# Mutating a nanobody against a GNAT acetyltransferase

The target is a GNAT family acetyltransferase from Bacillota, possibly one domain of the full protein.

Target sequence: MNIQQWNTSLLAHESFVAVEGNKIVGFGDIDKTGYLDRLYVHKDAQGKGIATALCEKLENAVATTEIVTHASITAKPFFEKRGYVMLKEQQVFRKGIALTNYIMEKKK

Starting nanobody, numbered sequentially along the chain: QVQLVESGGGLVQAGGSLRLSCAASGYNFDNSIIGWFRQAPGKEREGVAAMILVFGLPLYADSVKGRFTISRDKGKNTVYLQMDSLKPEDTATYYCAAREPGDLSPRFAQWGQGTQVTVSS

Co-folded model of the target and the binder:
């Protein structure tokens, strides 16, 4: 598994890809305010610590004292194990369907 | 040999729409990042949008969020940029580019020849 910094000039975000061989198996990005916006792991590469490795790079790429993310129900336990605490449950509407996510915060 | 060909540029009135296409040939498209860049005369080339194809994940520059949409045709090696609510400052040559994964790959190694978008006021 190889974590590479990716094109930050496009989004003004710190962005990383996880690579196994010549395949992208994960992606994550974080902005300068400490907002961890995206965290993706390929379904065929789960259970290999890729999300953990990406989060380590993302959290260390910014100088803020706090990291914030909006976690899905499925992702919430992963972030809790990493020391994030839930601040707020909220509803997001996608094509007329209310989806729950959680505003979560880790203090460094 | 990998080639990228842009199409769909043209002249359009402010507030109008255009759809750009980026057709790729010669390699497995799904394991790439495809980006759209633009360059106006006398200005530096800037990133506009990208898609991480394995995730279908779109990324946008702040200047185009809400106006531009990147998408792909999963049955073809083609990525699209739908440009709505066009402004004169969107006038530029638009390029698509590809980045393949690898330890030493440059950020975007393959580039198309560009397609001109001109937005009149």
């Amino acid at each position: 598994m190889n974590i590479q910094q990716w094109n930050t000039s496009l989004l003004a975000h710190e962005s990383f890809v996880a690579v196994e061989g010549n395949k992208i198996v994960g992606f994550g990005d974080i902005d300068k305010t400490g907002y961890l916006d995206r965290l993706y792991v390929h379904k065929d590469a789960q259970g290999k610590g890729i999300a953990t490795a990406l989060c380590e790079k993302l959290e260390n790429a910014v100088a803020t004292t706090e990291i914030v993310t909006h976690a899905s129900i499925t992702a919430k336990p992963f972030f809790e194990k990493r020391g994030y605490v839930m601040l707020k449950e909220q509803q997001v509407f996608r094509k007329g369907i209310a989806l729950t996510n959680y505003i979560m915060e880790k203090k460094k | 040999q990998v080639q990228l060909v842009e199409s769909g540029g043209g002249l359009v009135q402010a507030g109008g729409s255009l759809r750009l296409s980026c057709a790729a040939s010669g390699y497995n498209f799904d394991n790439s990042i495809i980006g759209w860049f633009r360059q106006a005369p006398g200005k530096e080339r800037e990133g506009v949008a990208a898609m991480i194809l394995v995730f279908g994940l779109p990324l946008y520059a702040d200047s185009v969020k809400g106006r531009f949409t990147i998408s792909r045709d999963k049955g073809k090696n083609t990525v699209y940029l739908q440009m709505d609510s066009l402004k004169p400052e969107d006038t530029a040559t638009y390029y698509c580019a590809a980045r393949e994964p690898g330890d030493l790959s440059p950020r975007f190694a393959q580039w198309g020849q560009g397609t001109q978008v001109t937005v009149s006021s």

All structures and binding outcomes here come from computer prediction, not from laboratory experiments.

## CDR2 and CDR3 on the target's strands

Trial 1 is L57Y+R99L. Binder L57, in CDR2, rests against target F27, R38 and Y40. Binder R99, in CDR3, hydrogen-bonds to target Q4 and touches W6. How does this variant stack up against the baseline, our best design so far, in predicted binding?

Result: Behind it, so the starting design stays. No reliable bound structure emerges, which leaves it unclear whether the bulkier tyrosine or the loss of arginine is responsible.

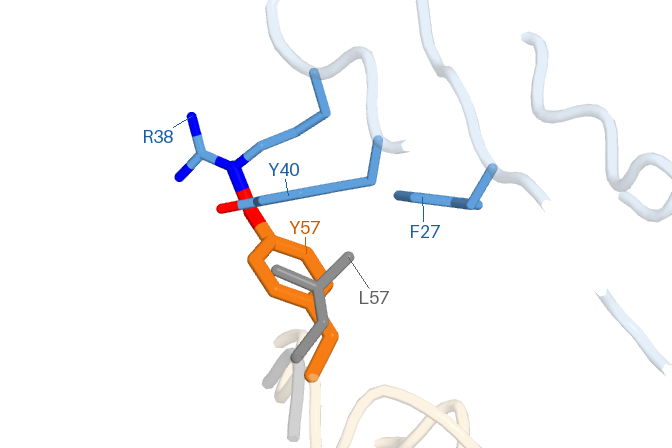
L57Y beside target F27, R38 and Y40, with the old side chain in gray, the new one in orange and target residues in blue. Each close-up shows one of several predicted models, with close polar atoms joined by dashes; some don't hold up in repeat predictions, and the text doesn't count them.

Trial 2, R99K+P101L, replaces the same arginine along with CDR3's P101, which lies against target V19, N22, K23 and I24. Does the pair help, hurt or leave predicted binding alone?

Result: It is neutral, and is not kept. K99 still touches target W6 but loses the Q4 hydrogen bond, while L101 reaches only I24. The lost contacts appear dispensable.

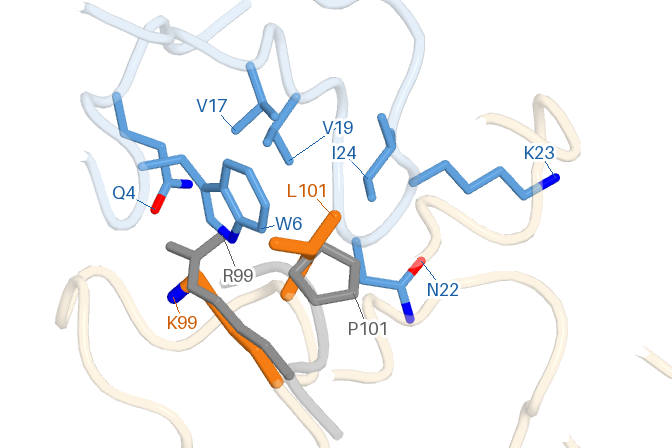
R99K+P101L with target Q4, W6, V19 and N22 to I24.

Trial 3, F55I+L59W, changes CDR2 alone. Binder F55 nestles among target G26, F27, Y40, V41 and H42, and binder L59 meets target W6, L11, F27 and R38. Is the variant predicted to be an improvement?

Result: No, a large step backward, with no trustworthy placement on the target. Isoleucine may fill the phenyl ring's space poorly, or tryptophan may crowd position 59.

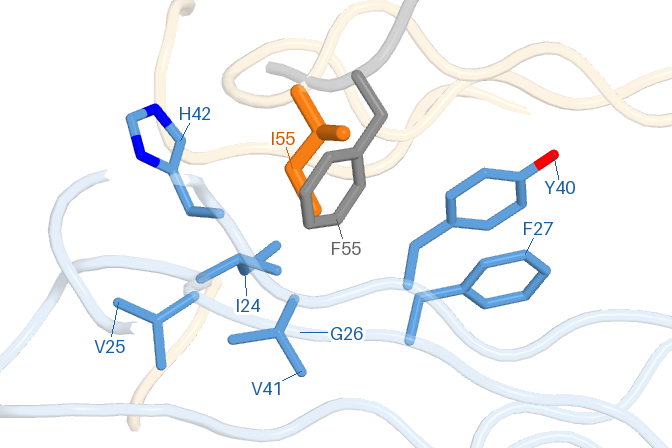
F55I with target G26, F27, Y40, V41 and H42.

Trial 4 is L57Y+R99T, again replacing the leucine beside target F27, R38 and Y40 and the arginine at target Q4 and W6. Is the nanobody a worse binder in the model?

Result: Yes, it is predicted to bind worse. Y57 keeps the leucine's neighbors and adds a hydrogen bond to target R38, while T99 only grazes W6. Binder F55 and P106 gain contacts with target V25 and W6, respectively, but binder L59 leaves R38 and binder N31 loses its backbone hydrogen bonds. Both L57Y variants fall behind, suggesting that tyrosine unsettles the fit, though both also remove R99.

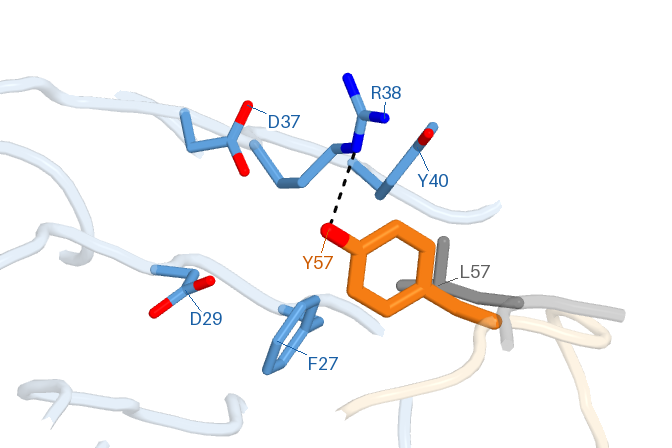
L57Y with target F27, D29, D37, R38 and Y40.

## CDR1 and the target's N22 to I24 stretch

Trial 5 is N31D+L53W. Binder N31, in CDR1, hydrogen-bonds to the backbone of target N22 and I24 and touches K23. Binder L53, in CDR2, has no lasting target contact. Is this variant expected to bind worse?

Result: No, about equally, and the baseline stands. D31 gives up the hydrogen bonds and forms a salt bridge with target K23, plausibly an even trade. W53 does not engage the target.

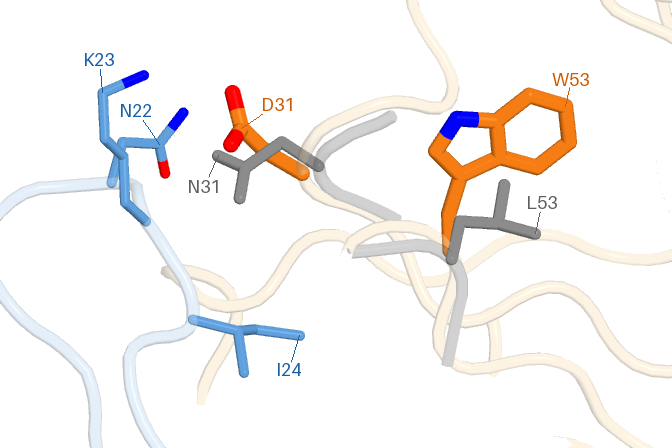
N31D+L53W with target N22, K23 and I24.

Trial 6, N31R+R107K, puts a positive charge in place of that hydrogen-bonding asparagine and changes a CDR3 arginine with no stable contact. How does its predicted binding compare with the baseline's?

Result: Roughly level, so neither mutation is kept. R31 touches only target N22, and K107 stays out of the interface. Position 31 accepts either charge, which suggests that its original hydrogen bonds are not essential.

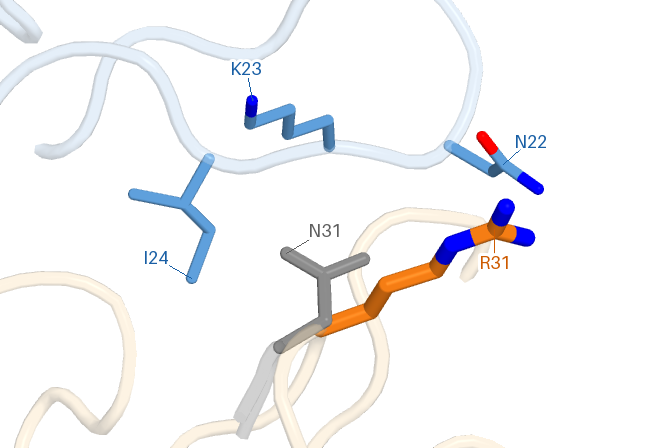
N31R with target N22, K23 and I24.

## CDR2 around target F27

Trial 7 is F55N+D103G. It replaces the binder ring lying among target G26, F27 and Y40 to H42, plus a CDR3 aspartate that brushes target Q4. Would you rate it helpful, harmful or neutral in the prediction?

Result: It hurts greatly, and the model cannot settle on a complex. A small polar asparagine probably cannot replace a broad hydrophobic ring, although glycine could also loosen CDR3.

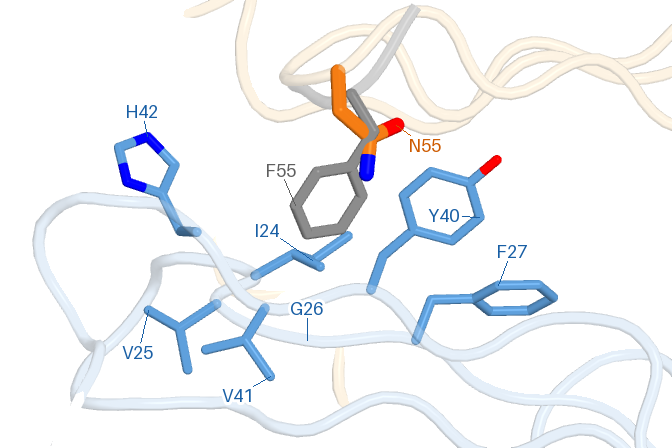
F55N laid onto the earlier design's pose, with target G26, F27 and Y40 to H42.

Trial 8, L59I+D103G, pairs the same change near target Q4 with a swap of the binder leucine touching target W6, L11, F27 and R38. Does the model see an improvement?

Result: No, it is roughly equal and is set aside. I59 trades target R38 for L10 and keeps its other neighbors, as suits a similarly sized hydrophobic residue. G103 still brushes Q4. Since D103G is tolerated here, F55N is the likely cause of the previous drop.

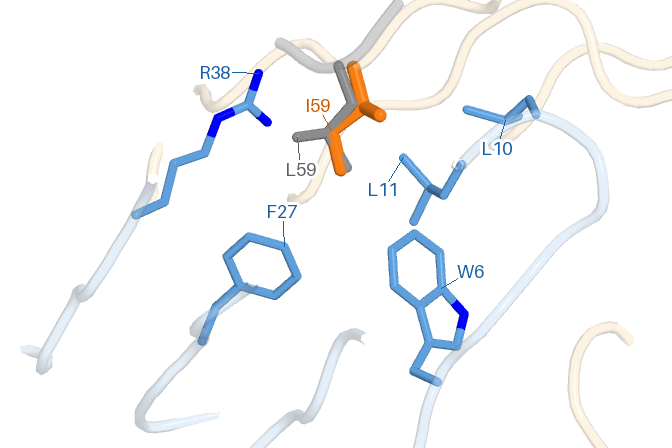
L59I with target W6, L10, L11, F27 and R38.

## Around the CDR3 contact with target V19 and I24

Trial 9 is P101A+G102S. Binder P101 sits against target V19 and N22 to I24, and binder G102 just reaches target Q4. Does this leave a worse binder in the prediction?

Result: No, it is predicted to bind better and becomes the baseline. A101 keeps target V19, K23 and I24, while S102 makes no consistent contact. The contacts do not explain the gain, though replacing proline and glycine may change the loop's preferred shape.

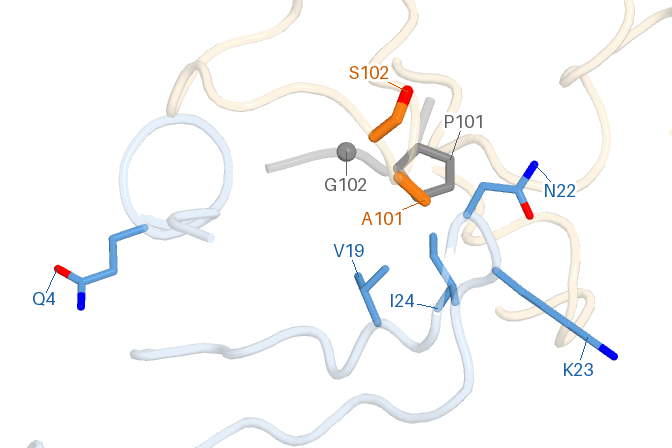
P101A+G102S with target Q4, V19 and N22 to I24.

Trial 10, A101F+F108W, enlarges two CDR3 residues: the new alanine against target V19, K23 and I24, and the phenylalanine on target W6. Is it expected to bind worse?

Result: No, about equally, and it is not carried forward. F101 reaches target W6, V17, V19 and I24, and binder S102 gains a backbone hydrogen bond to target Q4. W108, however, only skims target W6 and T8, so gains and losses may cancel.

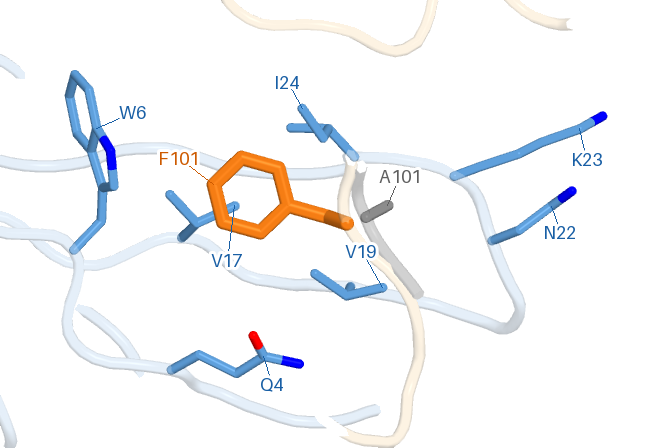
A101F with target Q4, W6, V17, V19 and I24.

Trial 11 is F55H+R99E. Binder F55 still occupies its site by target F27 and Y40, while binder R99 now only grazes target W6. Where does the variant stand in predicted binding?

Result: Far behind the baseline, without a dependable pose. Histidine is aromatic but smaller and more polar than phenylalanine, which probably suits this site poorly. The charge reversal at 99 may contribute too.

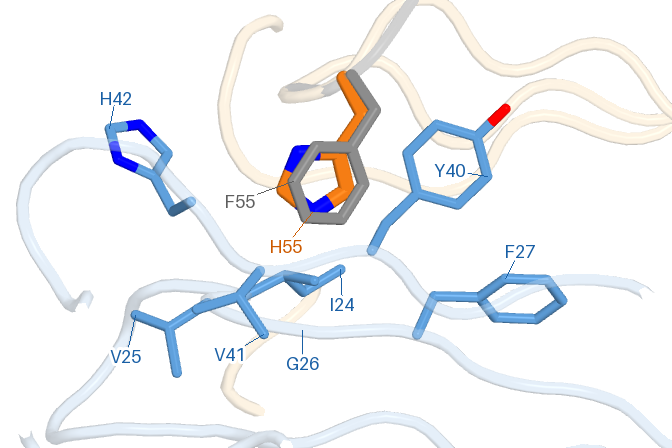
F55H laid onto the earlier design's pose, with target G26, F27 and Y40 to H42.

Trial 12 is L53E+P58T+A101P+S102G. In the binder, L53 and S102 have no persistent contacts, P58 brushes target R38, and A101 meets target V19, K23 and I24. Is the predicted effect helpful, harmful or neutral?

Result: It hurts. E53, T58 and G102 do not hold the target, and P101 touches N22 to I24 but misses V19. Binder F55 gains target I24 and V25, while binder N31 loses K23. Undoing trial 9 is a plausible cause, though the CDR2 mutations could share the blame.

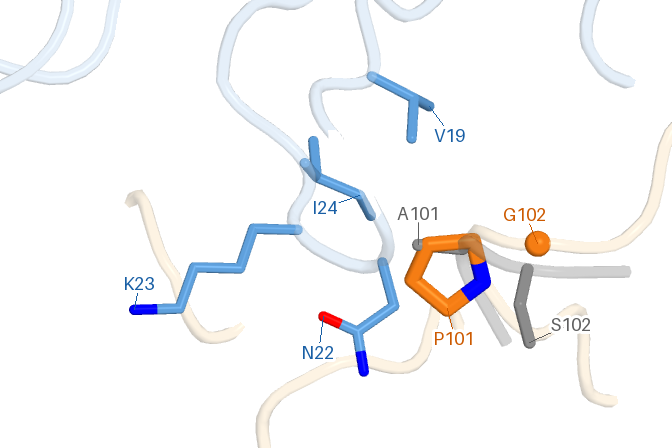
A101P+S102G with target V19, N22, K23 and I24.

## The three loops from target W6 to I24

Trial 13, N31F+I33P, changes CDR1. Binder N31 hydrogen-bonds to the target N22 backbone and touches K23, and binder I33 lies against target W6 and I24. Is this a predicted improvement?

Result: No, a step backward. F31 keeps only K23, and P33 retains W6 and I24. Binder I52 and V54 pick up target W6 and H42, respectively, while binder A101 loses I24. Since position 31 has tolerated other replacements, proline distorting CDR1 is a reasonable but unproven explanation.

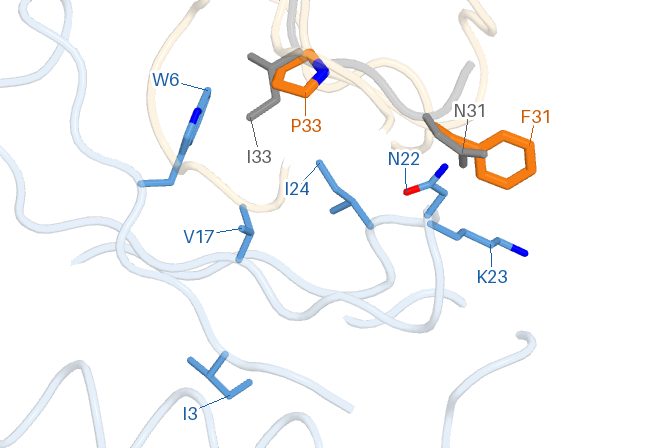
N31F+I33P with target W6, N22, K23 and I24.

Trial 14 is I52V+R99A+L104S+P106L. Binder I52, in CDR2, touches target F27. In CDR3, R99 and P106 merely graze target W6 and Q5, respectively, and L104 has no steady partner. Is the modelled binder worse for these changes?

Result: No, it is predicted to bind better, and all four mutations enter the baseline. L106 settles against target W6 and V17 and makes a backbone hydrogen bond to Q4. V52 keeps F27, S104 brushes Q4, A99 makes no lasting contact, and binder A101 adds target N22. A leucine on that hydrophobic patch is an attractive explanation, but no variant tests it alone.

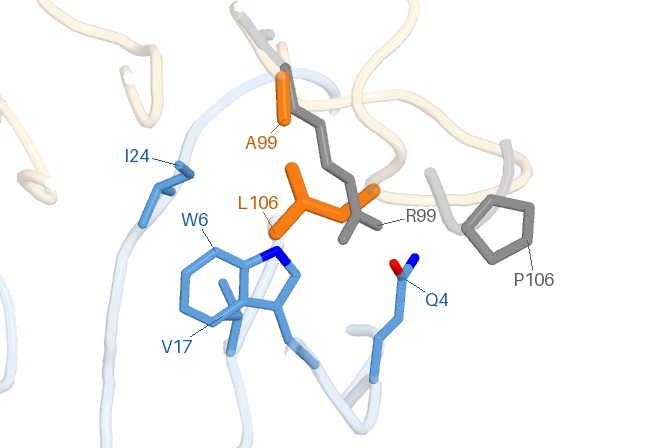
P106L and R99A with target Q4, W6, V17 and I24, the old binder laid onto the new pose.

Trial 15 is F55Y+A101Y. It adds a hydroxyl to the binder ring among target G26, F27 and Y40 to H42, and enlarges the alanine beside target V19 and N22 to I24. Is it expected to bind worse?

Result: Yes, far worse, with no credible binding mode, so it is dropped. Position 101 accepted phenylalanine in an earlier baseline, so suspicion falls on position 55, where a hydroxyl may lack room or a partner. Y101 cannot be ruled out.

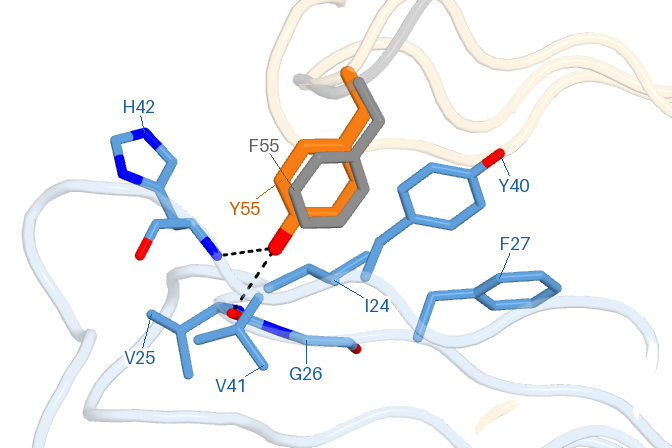
F55Y with target G26, F27, Y40, V41 and H42.

Trial 16 is N31D+E100L. Binder N31 again hydrogen-bonds to the backbone of target N22 and I24 and touches K23. Binder E100, in CDR3, has no regular contact. How does predicted binding stack up against the baseline?

Result: Ahead of it, and both mutations are kept. D31 touches target K23 without the hydrogen bonds, L100 stays off the target, and binder S102 gains target N22. The contacts offer little explanation. N31D was in a neutral pair earlier, so E100L may help indirectly through CDR3's shape, or the two may work together in this baseline.

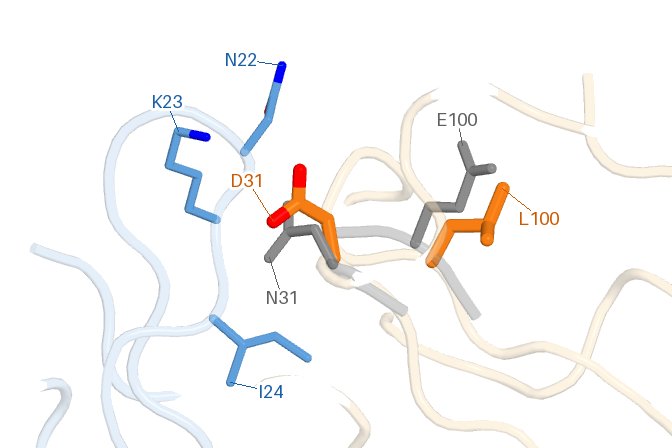
N31D+E100L with target N22, K23 and I24.

## What this target wants from a binder

The best design is the trial 16 variant, which carries N31D+I52V+R99A+E100L+P101A+G102S+L104S+P106L. It is predicted to bind far better than the starting nanobody, with a confidently modelled interface.

Final sequence: QVQLVESGGGLVQAGGSLRLSCAASGYNFDDSIIGWFRQAPGKEREGVAAMVLVFGLPLYADSVKGRFTISRDKGKNTVYLQMDSLKPEDTATYYCAAALASDSSLRFAQWGQGTQVTVSS

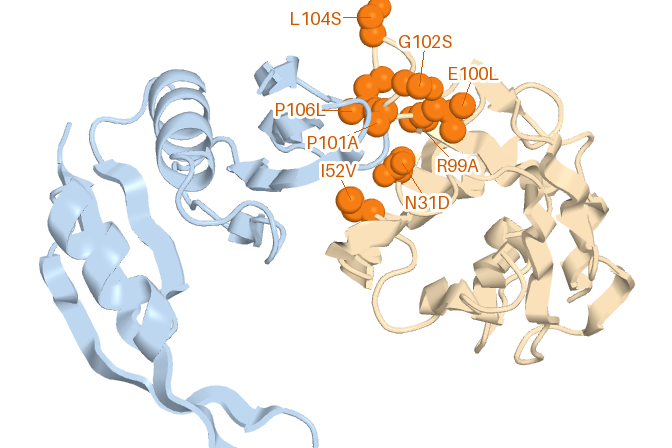
The final complex, with the target in pale blue, the binder in pale orange and side chains that differ from the start as orange spheres.

The predictions favor a hydrophobic CDR2 on the target's strands, above all phenylalanine at binder position 55, against target V25 to F27 and Y40 to H42. Around target F27 they favor moderately sized aliphatic residues: valine or isoleucine at 52, leucine at 57, and leucine or isoleucine at 59.

Target W6 is the other hub, covered by binder I33, L59, L106 and F108, with L106 also reaching target V17. In the final model, backbone hydrogen bonds link binder S104, L106 and framework G47 to target Q4, W6 and S9, respectively. Near target N22 and K23, the small binder residues A101 and S102 are favored together. Position 31 accepts varied polar side chains, and arginine at 99 is dispensable.

The predictions argue most strongly against replacing F55: every variant with isoleucine, asparagine, histidine or tyrosine there falls far behind, although each has a second mutation. With less certainty, they also argue against tyrosine at 57, tryptophan at 59 and proline at 33.